# Helix packing and polar contacts on a bacterial DNA polymerase subunit beta

The target, DNA polymerase subunit beta from an Acidobacteriota bacterium (possibly a single domain of it): MDALPPLIAGKLPEVRALCEKYHVKRLGVFGSVAKGTFDPERSDIDFVVEFDEDPTNTRYGWGGRLLAILSDLENVFGRKVDVVERRAIENPYFHQVLALTERPVYERTRAA

The starting binder, a 94-residue helical miniprotein: DEDFEEIVEKWMEKEKKLRKKFIKLLKELKEDGGKDNDKDIDELDEVLEEYKELKRPIKKFYKKHKDSLNESQLEKLARIVSSYRWFKYGVDDQ

Modelled complex:
Amino acid sequence: MDALPPLIAGKLPEVRALCEKYHVKRLGVFGSVAKGTFDPERSDIDFVVEFDEDPTNTRYGWGGRLLAILSDLENVFGRKVDVVERRAIENPYFHQVLALTERPVYERTRAA
Amino acid sequence: DEDFEEIVEKWMEKEKKLRKKFIKLLKELKEDGGKDNDKDIDELDEVLEEYKELKRPIKKFYKKHKDSLNESQLEKLARIVSSYRWFKYGVDDQ
């Protein structure tokens, strides 16, 4: 079984619907979840997102999609959420944190 | 009511103070030789949490004004909330 916290696992259908709505290629969680320091009362949920291209979507660029999915995820989980765009991360320390702690939540299906 | 430039300027001032705190922490870690990794990790986690709190007014501004924001404004707010620029000031090798 995945190491996802029950809070996140219990909302997977809603999260998947949002990823399809905003053309997300990958969504992961990172940070306190893997360190075992997640505080259910106070911790934000930290997501990392990678957007797919949307050939029909001319209304929202990546900025609008990021802000919208962040707002919708906060509604789904009823708590603070942060969203980081994977390709905008320039910091090697942050790349290392992702490599050590990230747990996948959603991936567009890929043929092996 | 709230001005886009005003909310961004408020964030910039608070981020500058937090960035100074982060830089000071990095200097202290280098001077001590990094002997206490658990303490160093905890202090970095605290800075990250403070950085997340700085995003809250930006998120509220977006929710209140989203129908009136143009693409350039949306991109700027998204860059702020996505945290991709935060580490450039504190850990840029150059």
């Amino acid at each position: 079984m995945d190491a996802l916290p029950p809070l996140i696992a219990g909302k997977l259908p809603e999260v998947r619907a949002l990823c399809e709505k905003y053309h997300v290629k990958r969504l992961g969680v990172f940070g306190s979840v893997a360190k075992g320091t997640f505080d259910p009362e106070r911790s934000d949920i930290d997501f990392v997102v990678e957007f797919d291209e949307d050939p029909t979507n001319t209304r929202y660029g990546w900025g609008g999609r990021l802000l919208a999915i962040l707002s919708d995820l906060e509604n789904v989980f009823g708590r603070k959420v942060d969203v980081v765009e994977r390709r905008a991360i320039e910091n090697p320390y942050f790349h290392q944190v992702l490599a050590l702690t990230e747990r996948p939540v959603y991936e567009r299906t890929r043929a092996a | 009511d709230e001005d886009f430039e005003e909310i961004v300027e408020k964030w910039m001032e608070k981020e500058k103070k937090l960035r100074k705190k982060f830089i000071k922490l990095l200097k202290e870690l280098k001077e001590d030789g990094g002997k206490d990794n658990d303490k160093d990790i905890d202090e970095l986690d605290e800075v990250l949490e403070e950085y997340k709190e700085l995003k809250r007014p930006i998120k509220k501004f977006y929710k209140k004004h989203k129908d009136s924001l143009n693409e350039s404004q949306l991109e700027k707010l998204a860059r702020i909330v996505s945290s991709y620029r935060w580490f450039k000031y504190g850990v840029d090798d150059q």

The site includes a helical stretch of the target bearing Trp62, Gly63, Gly64, Leu66, Leu67 and Leu70, on which the binder's third helix rests. That helix continues toward the target's Ala88 and Asn91, while lysines on the binder's second helix pair with the target's Asp46, Glu74 and Asp82.

All structures and outcomes here are computed, and no experiment supports them. Each mutant is compared with the parent, meaning the best design so far.

## The third helix and the surface around target Leu67

L74Y+V81M greatly decreases predicted affinity. In the parent, binder Leu74 lies against target Gly64 and Leu67, and binder Val81 against Leu67 and Leu70. The mutant cannot be placed reliably on the target. Both new side chains are longer and may crowd a close fit, but their effects cannot be separated.

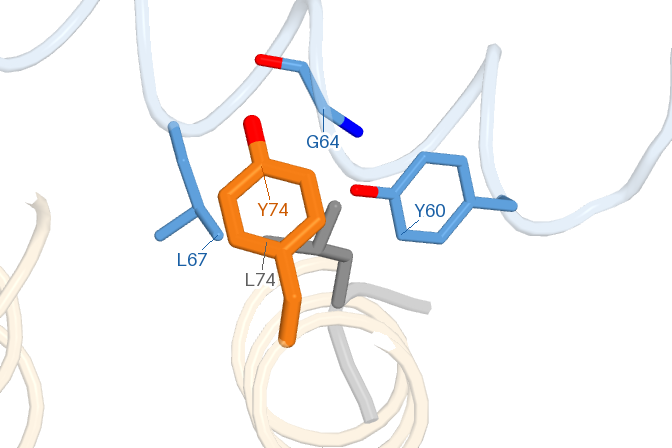
L74Y near target Tyr60, Gly64 and Leu67, with the old side chain gray, the new one orange and target residues blue. The close-ups each come from a single predicted structure, whose polar contacts are dashed; the text goes by what most predictions agree on, which may be fewer bonds.

With R79K, predicted affinity is essentially unchanged. Lysine rests on target Trp62 as arginine did, and either offers a long aliphatic stem to the indole ring. Elsewhere, salt bridges to target Asp46 and Lys80 disappear, as does a like-charge approach between binder Glu49 and target Asp44. The parent is kept.

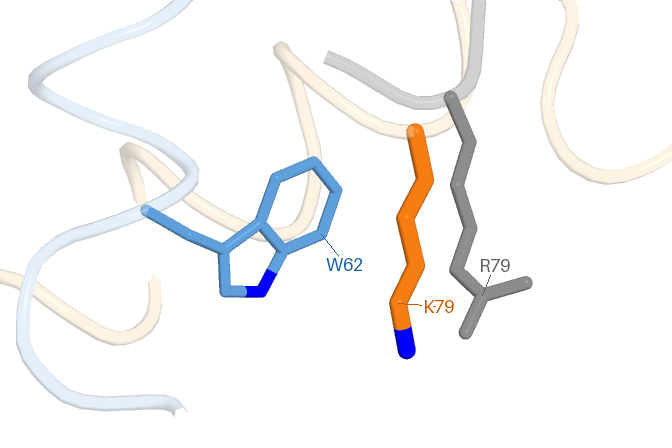
R79K beside target Trp62.

L77R brings a large decrease in predicted affinity. Binder Leu77 lies against target Leu67, whereas the arginine mutant has no dependable binding mode. A long, charged side chain is probably costly to accommodate beside this nonpolar surface.

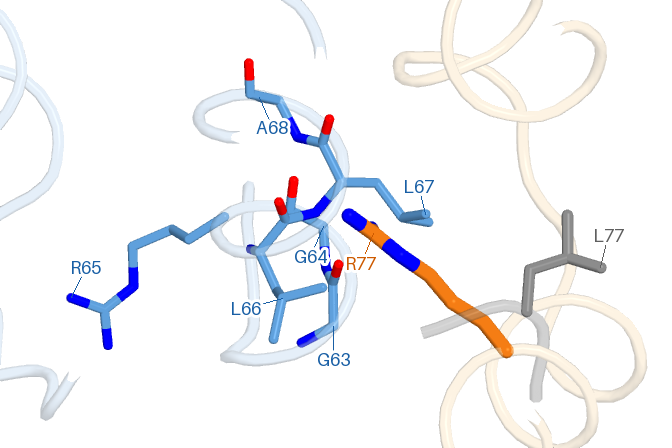
L77R laid onto the parent's pose, with target residues Gly63 through Ala68.

S83T+F87L leaves predicted affinity about level. Binder residue 83 only grazes target Val84, whether serine or threonine. Binder Phe87 contacts target Asn91; leucine instead meets Val84, Ala88, Ile89 and Phe94, with backbone hydrogen bonds to Glu90 and Asn91. Meanwhile binder Ala78 loses target Leu66 and binder Val81 loses Leu70, so gains at one end may be offset at the other. Neither substitution is retained.

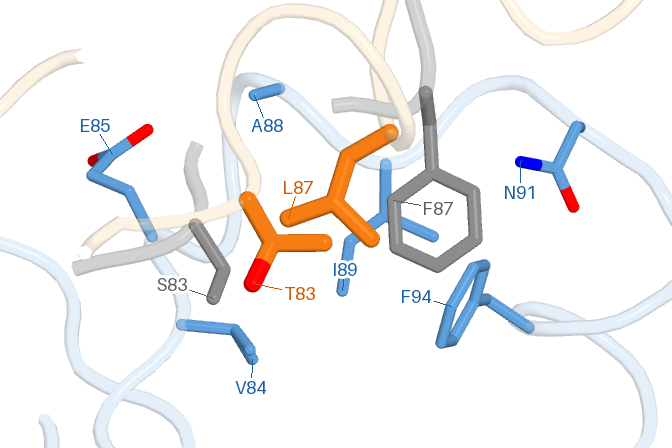
S83T+F87L, with the parent laid onto the new pose, near target Val84, Ala88, Ile89, Asn91 and Phe94.

## The second helix and the neighboring face of the third

Predicted affinity decreases with K63D. Binder Lys63 lies along target Ser71 and forms a salt bridge with Glu74. Aspartate hydrogen-bonds to Ser71 but cannot pair with the glutamate. The binder also shifts, giving up packing on target Trp62, Leu66 and Leu70 while its Phe87 reaches Val84 and Ile89. An acid near Glu74 plausibly unsettles the fit.

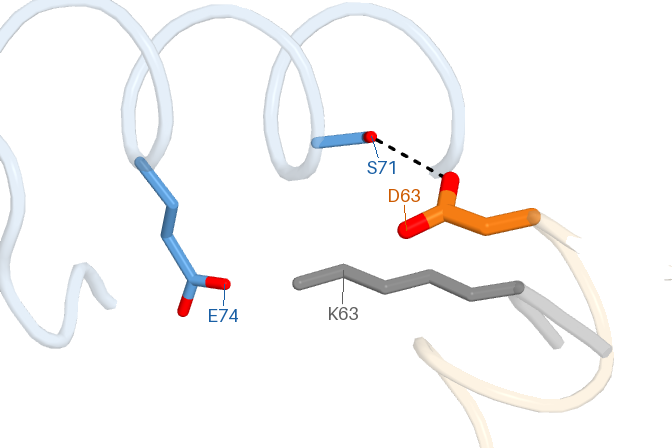
K63D with target Ser71 and Glu74.

For Y62F+V81A, predicted affinity decreases sharply. Binder Tyr62 and Val81 both touch target Leu67 in the parent, and the mutant yields no trustworthy complex. Phenylalanine keeps the aromatic ring, whereas alanine removes the methyl groups that meet Leu67 and Leu70. V81A is thus the likelier cause, although it is not tested alone.

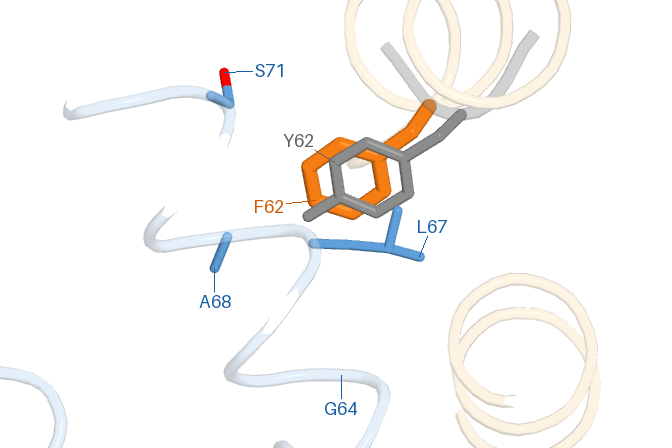
Y62F near target Gly64, Leu67, Ala68 and Ser71.

V81Y+S82Y also produces a steep decrease in predicted affinity. Binder Val81 sits on the target's leucines, and Ser82 lightly brushes Leu66, Val83, Val84 and Glu85. With tyrosines in both places, no convincing arrangement emerges, perhaps because the rings hold the helix off the surface. Methionine, alanine and tyrosine at 81 all accompany large predicted losses, though always with a second substitution.

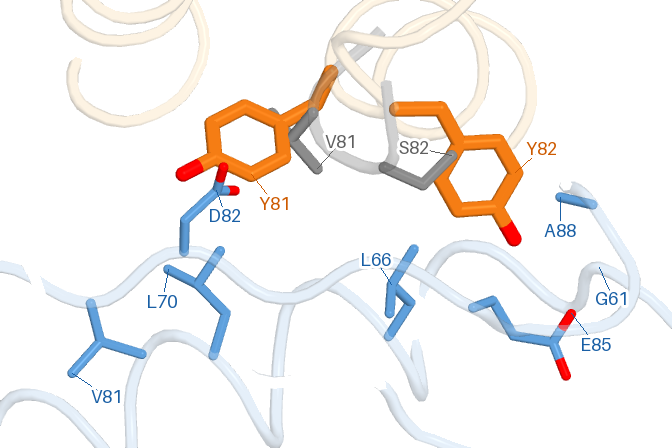
V81Y+S82Y among target Gly61, Leu66, Leu70, Val81, Asp82, Glu85 and Ala88.

## The end of the third helix, near target Phe30 and Phe94

R85T+W86Q increases predicted affinity. Neither Arg85 nor Trp86 of the binder holds a steady target contact in the parent. In the mutant the binder repositions: Thr85 nestles against target Phe30 and Asp46 and hydrogen-bonds to Asp82, while Gln86 lies on Phe94 and hydrogen-bonds to Glu90 and Asn91 through backbone atoms. Binder Tyr89 now reaches target Phe30 and Gly31, and binder Arg19 pairs with Glu90. The salt bridges to Asp46 and Lys80 are lost, along with the like-charge approach to Asp44.

Smaller, neutral side chains apparently let this end of the helix settle onto the target, satisfying polar groups while covering aromatic ones. The credit belongs to the pair, and this mutant becomes the parent.

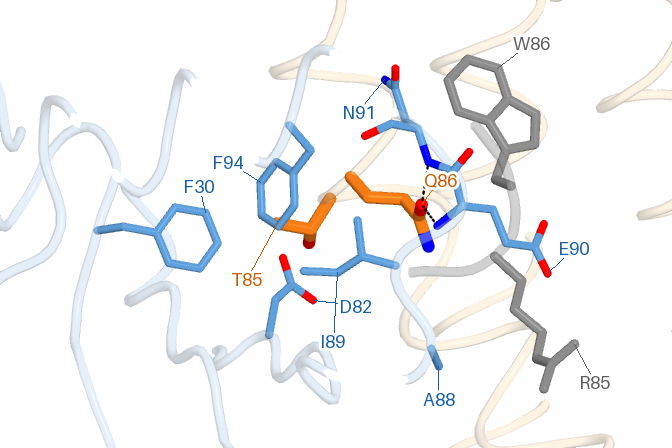
R85T+W86Q, with the previous parent laid onto the new pose, near target Phe30, Asp82, Glu90, Asn91 and Phe94.

Y62F+T85Q makes no appreciable difference to predicted affinity. Binder Phe62 covers target Leu67 and Ala68 just as tyrosine does. Gln85 keeps the contact with Phe30, extends to Val83 and Val84, and hydrogen-bonds to Asp46 and the backbone of Phe47, Asp82 and Val84. The richer network brings no net advantage, possibly because ordering and desolvating a flexible amide has its own cost. The parent stands.

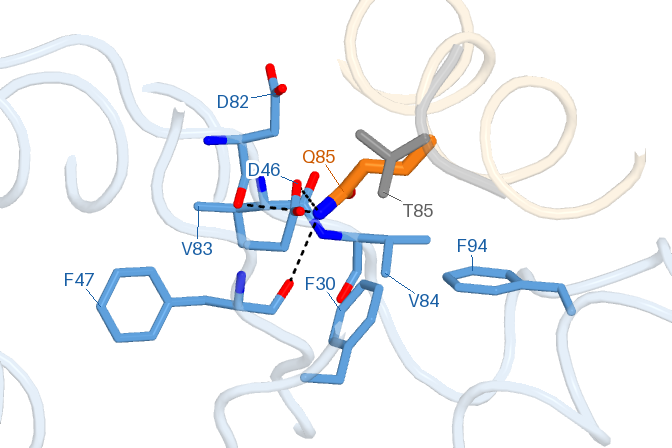
T85Q with target Phe30, Asp46, Phe47, Asp82, Val83, Val84 and Phe94.

## Around target Trp62, Asp46 and Tyr93

Predicted affinity holds steady with E75D+R79K. Binder Glu75 both lies against target Trp62 and hydrogen-bonds to it; the shorter aspartate bonds to the backbone of Gly63 instead. Lys79 preserves arginine's contact with Trp62, while binder Thr85 trades target Phe30 for Val83. These look like even exchanges, and the pair is not adopted.

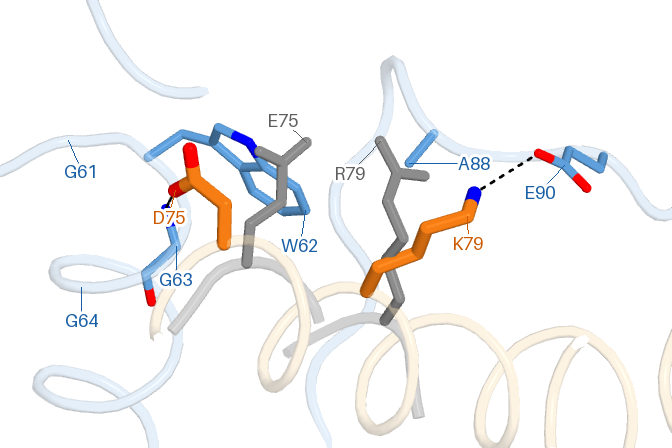
E75D+R79K near target Gly61, Trp62, Gly63 and Gly64.

E13K+Y62F is likewise neutral for predicted affinity and is set aside. Binder residue 13, on the first helix, has no lasting target contact with either charge. Phe62 again matches tyrosine's packing on target Leu67 and Ala68. The hydroxyl appears dispensable in this parent, which strengthens the suspicion of V81A in the earlier pair.

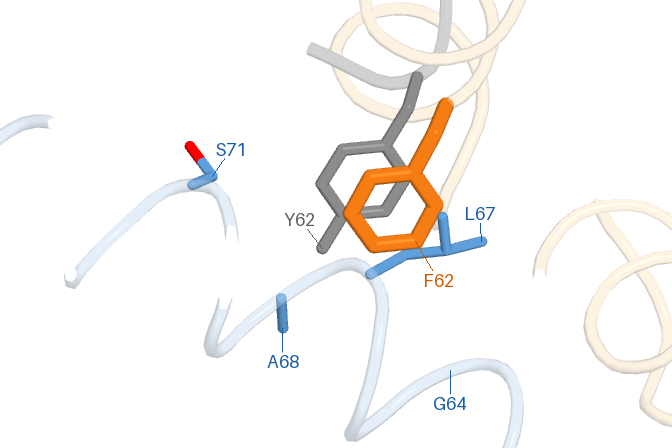
Y62F beside target Gly64, Leu67, Ala68 and Ser71.

K88I decreases predicted affinity. Binder Lys88 only just reaches target Asp46, and isoleucine makes no persistent contact. Elsewhere, the salt bridge to target Glu90, packing on Ala68 and a hydrogen bond to the Asn91 backbone vanish, while contacts with Asp44 and Phe94 appear, as does a like-charge approach to Lys80. Lysine may help through general attraction to the acidic patch, or by favoring a helix more than β-branched isoleucine does; its slight direct contact explains little.

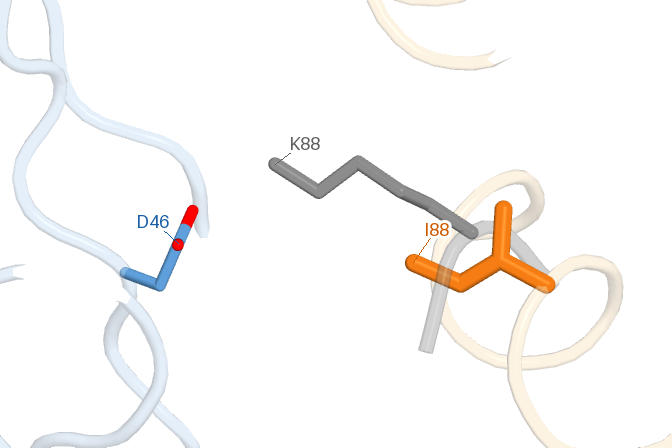
K88I and target Asp46.

L26F has little effect on predicted affinity. On the binder's first helix, Leu26 makes no regular contact with the target, whereas phenylalanine reaches Tyr93. This peripheral aromatic contact seems to add little, and leucine stays.

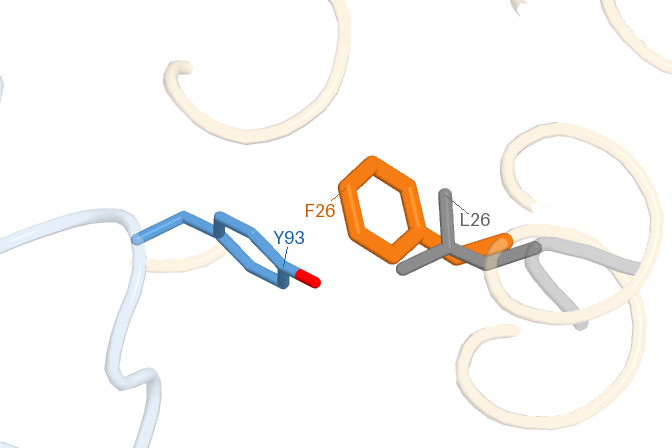
L26F next to target Tyr93.

## The first turns of the third helix

L77F lowers predicted affinity. In this parent, binder Leu77 only skims target Leu67, and phenylalanine gets no better purchase. Binder Ala78 loses its contact with Leu67, and binder Tyr62 its contact with Ala68. Together with L77R, this suggests that side chains larger than leucine disturb the neighboring packing, with charge perhaps adding to the penalty.

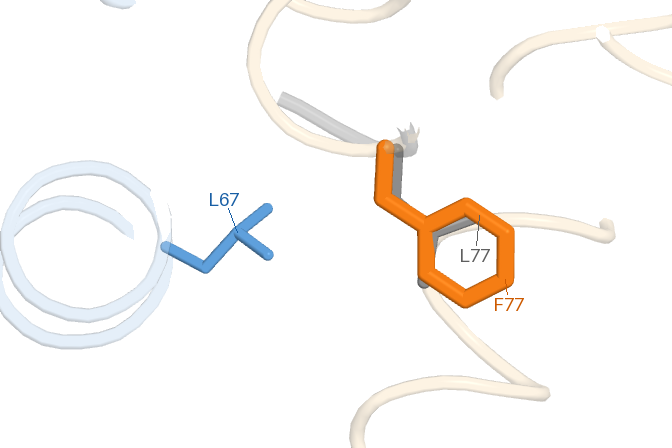
L77F beside target Leu67.

A large decrease in predicted affinity follows A78I+S82W. Binder Ala78 fits among target Trp62, Gly63, Leu66 and Leu67, and Ser82 rests on Val84 one helical turn later. The mutant finds no credible placement. Added bulk probably prevents close approach, as suspected for the pair containing S82Y, but either substitution could be responsible.

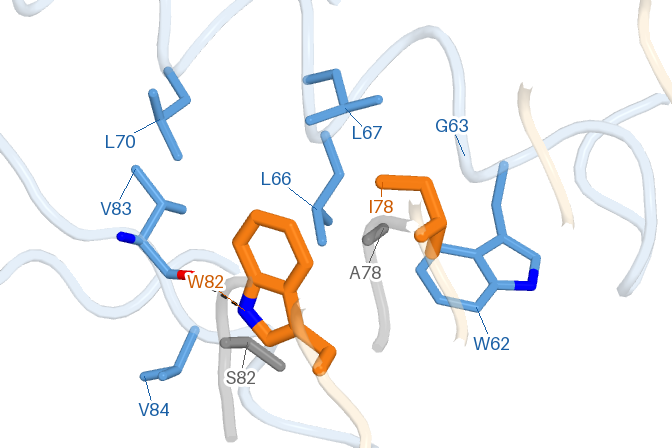
A78I+S82W among target Trp62, Gly63, Leu66, Leu67, Leu70, Val83 and Val84.

E75D alone leaves predicted affinity much as it is. Aspartate again exchanges target Trp62 for a hydrogen bond to the Gly63 backbone. Binder Arg79 also leaves Trp62, while binder Lys88 gains salt bridges to Asp46 and Asp82. Either acid evidently finds a partner here, and glutamate is kept.

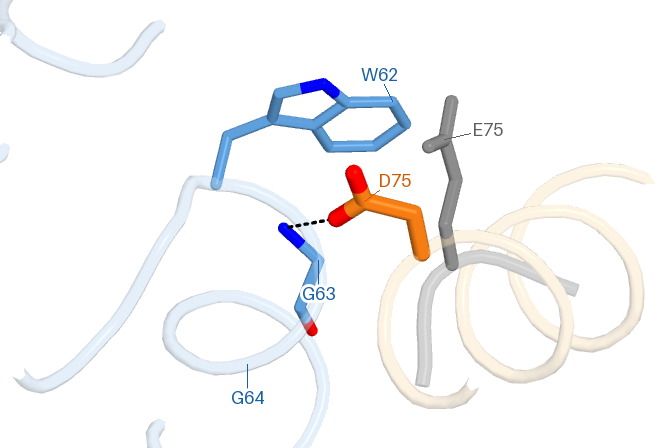
E75D with target Trp62, Gly63 and Gly64.

With S72K, predicted affinity increases. Neither serine nor lysine at this binder position makes steady contact with the target. Elsewhere, binder Lys52 pairs with target Asp44, Thr85 gains Phe94 and Gln86 gains Val84, while the salt bridge to Glu90 and packing on Leu70 and Ala68 are lost. The contacts give no clear explanation; an indirect effect on the helix or on overall charge is possible. The substitution is retained.

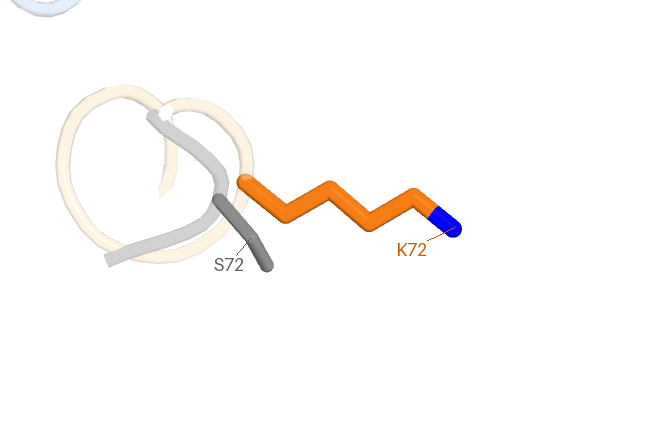
S72K, with no target residue close enough to be drawn.

## The whole interface

The best design carries S72K+R85T+W86Q. Its predicted affinity is far higher than that of the starting binder, and its interface is modelled with confidence.

Its sequence: DEDFEEIVEKWMEKEKKLRKKFIKLLKELKEDGGKDNDKDIDELDEVLEEYKELKRPIKKFYKKHKDSLNEKQLEKLARIVSSYTQFKYGVDDQ

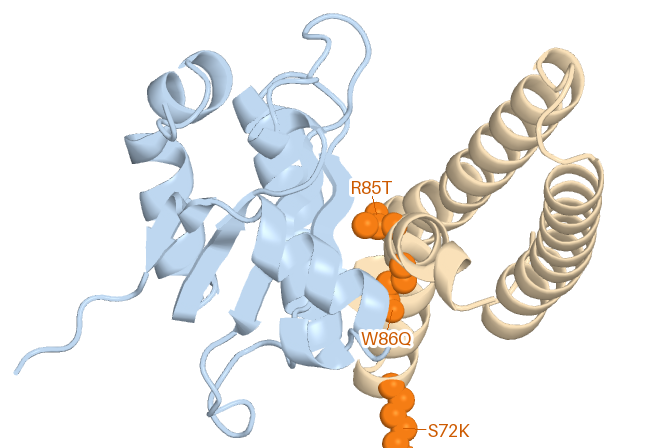
The final complex, with the target pale blue, the binder pale orange and the side chains that differ from the start as orange spheres.

The predictions favor a helix that lies close against two hydrophobic patches. Around target Leu67, they favor an aromatic ring at binder position 62, Leu74, Leu77, a small Ala78 and Val81, with a small Ser82 against target Val84. Support for 74, 78, 81 and 82 comes from the modelled contacts and from paired substitutions only. Beside target Trp62, either acid serves at binder position 75, and arginine or lysine at 79.

At target Phe30 and Phe94, the predictions favor neutral polar side chains that can also pack: threonine or glutamine at binder position 85 and glutamine at 86, with binder Tyr89 alongside. Binder Lys52, Lys55 and Lys59 complement target Asp44, Asp82 and Glu74. Lysine is also preferred at binder positions 63, 72 and 88, although none holds a steady contact in the final model.

The predictions disfavor added bulk along the closely packed helix face, arginine or phenylalanine at binder position 77, an acid at 63, isoleucine at 88 and probably a smaller residue at 81. Extra hydrogen bonds or peripheral contacts do not by themselves raise predicted affinity.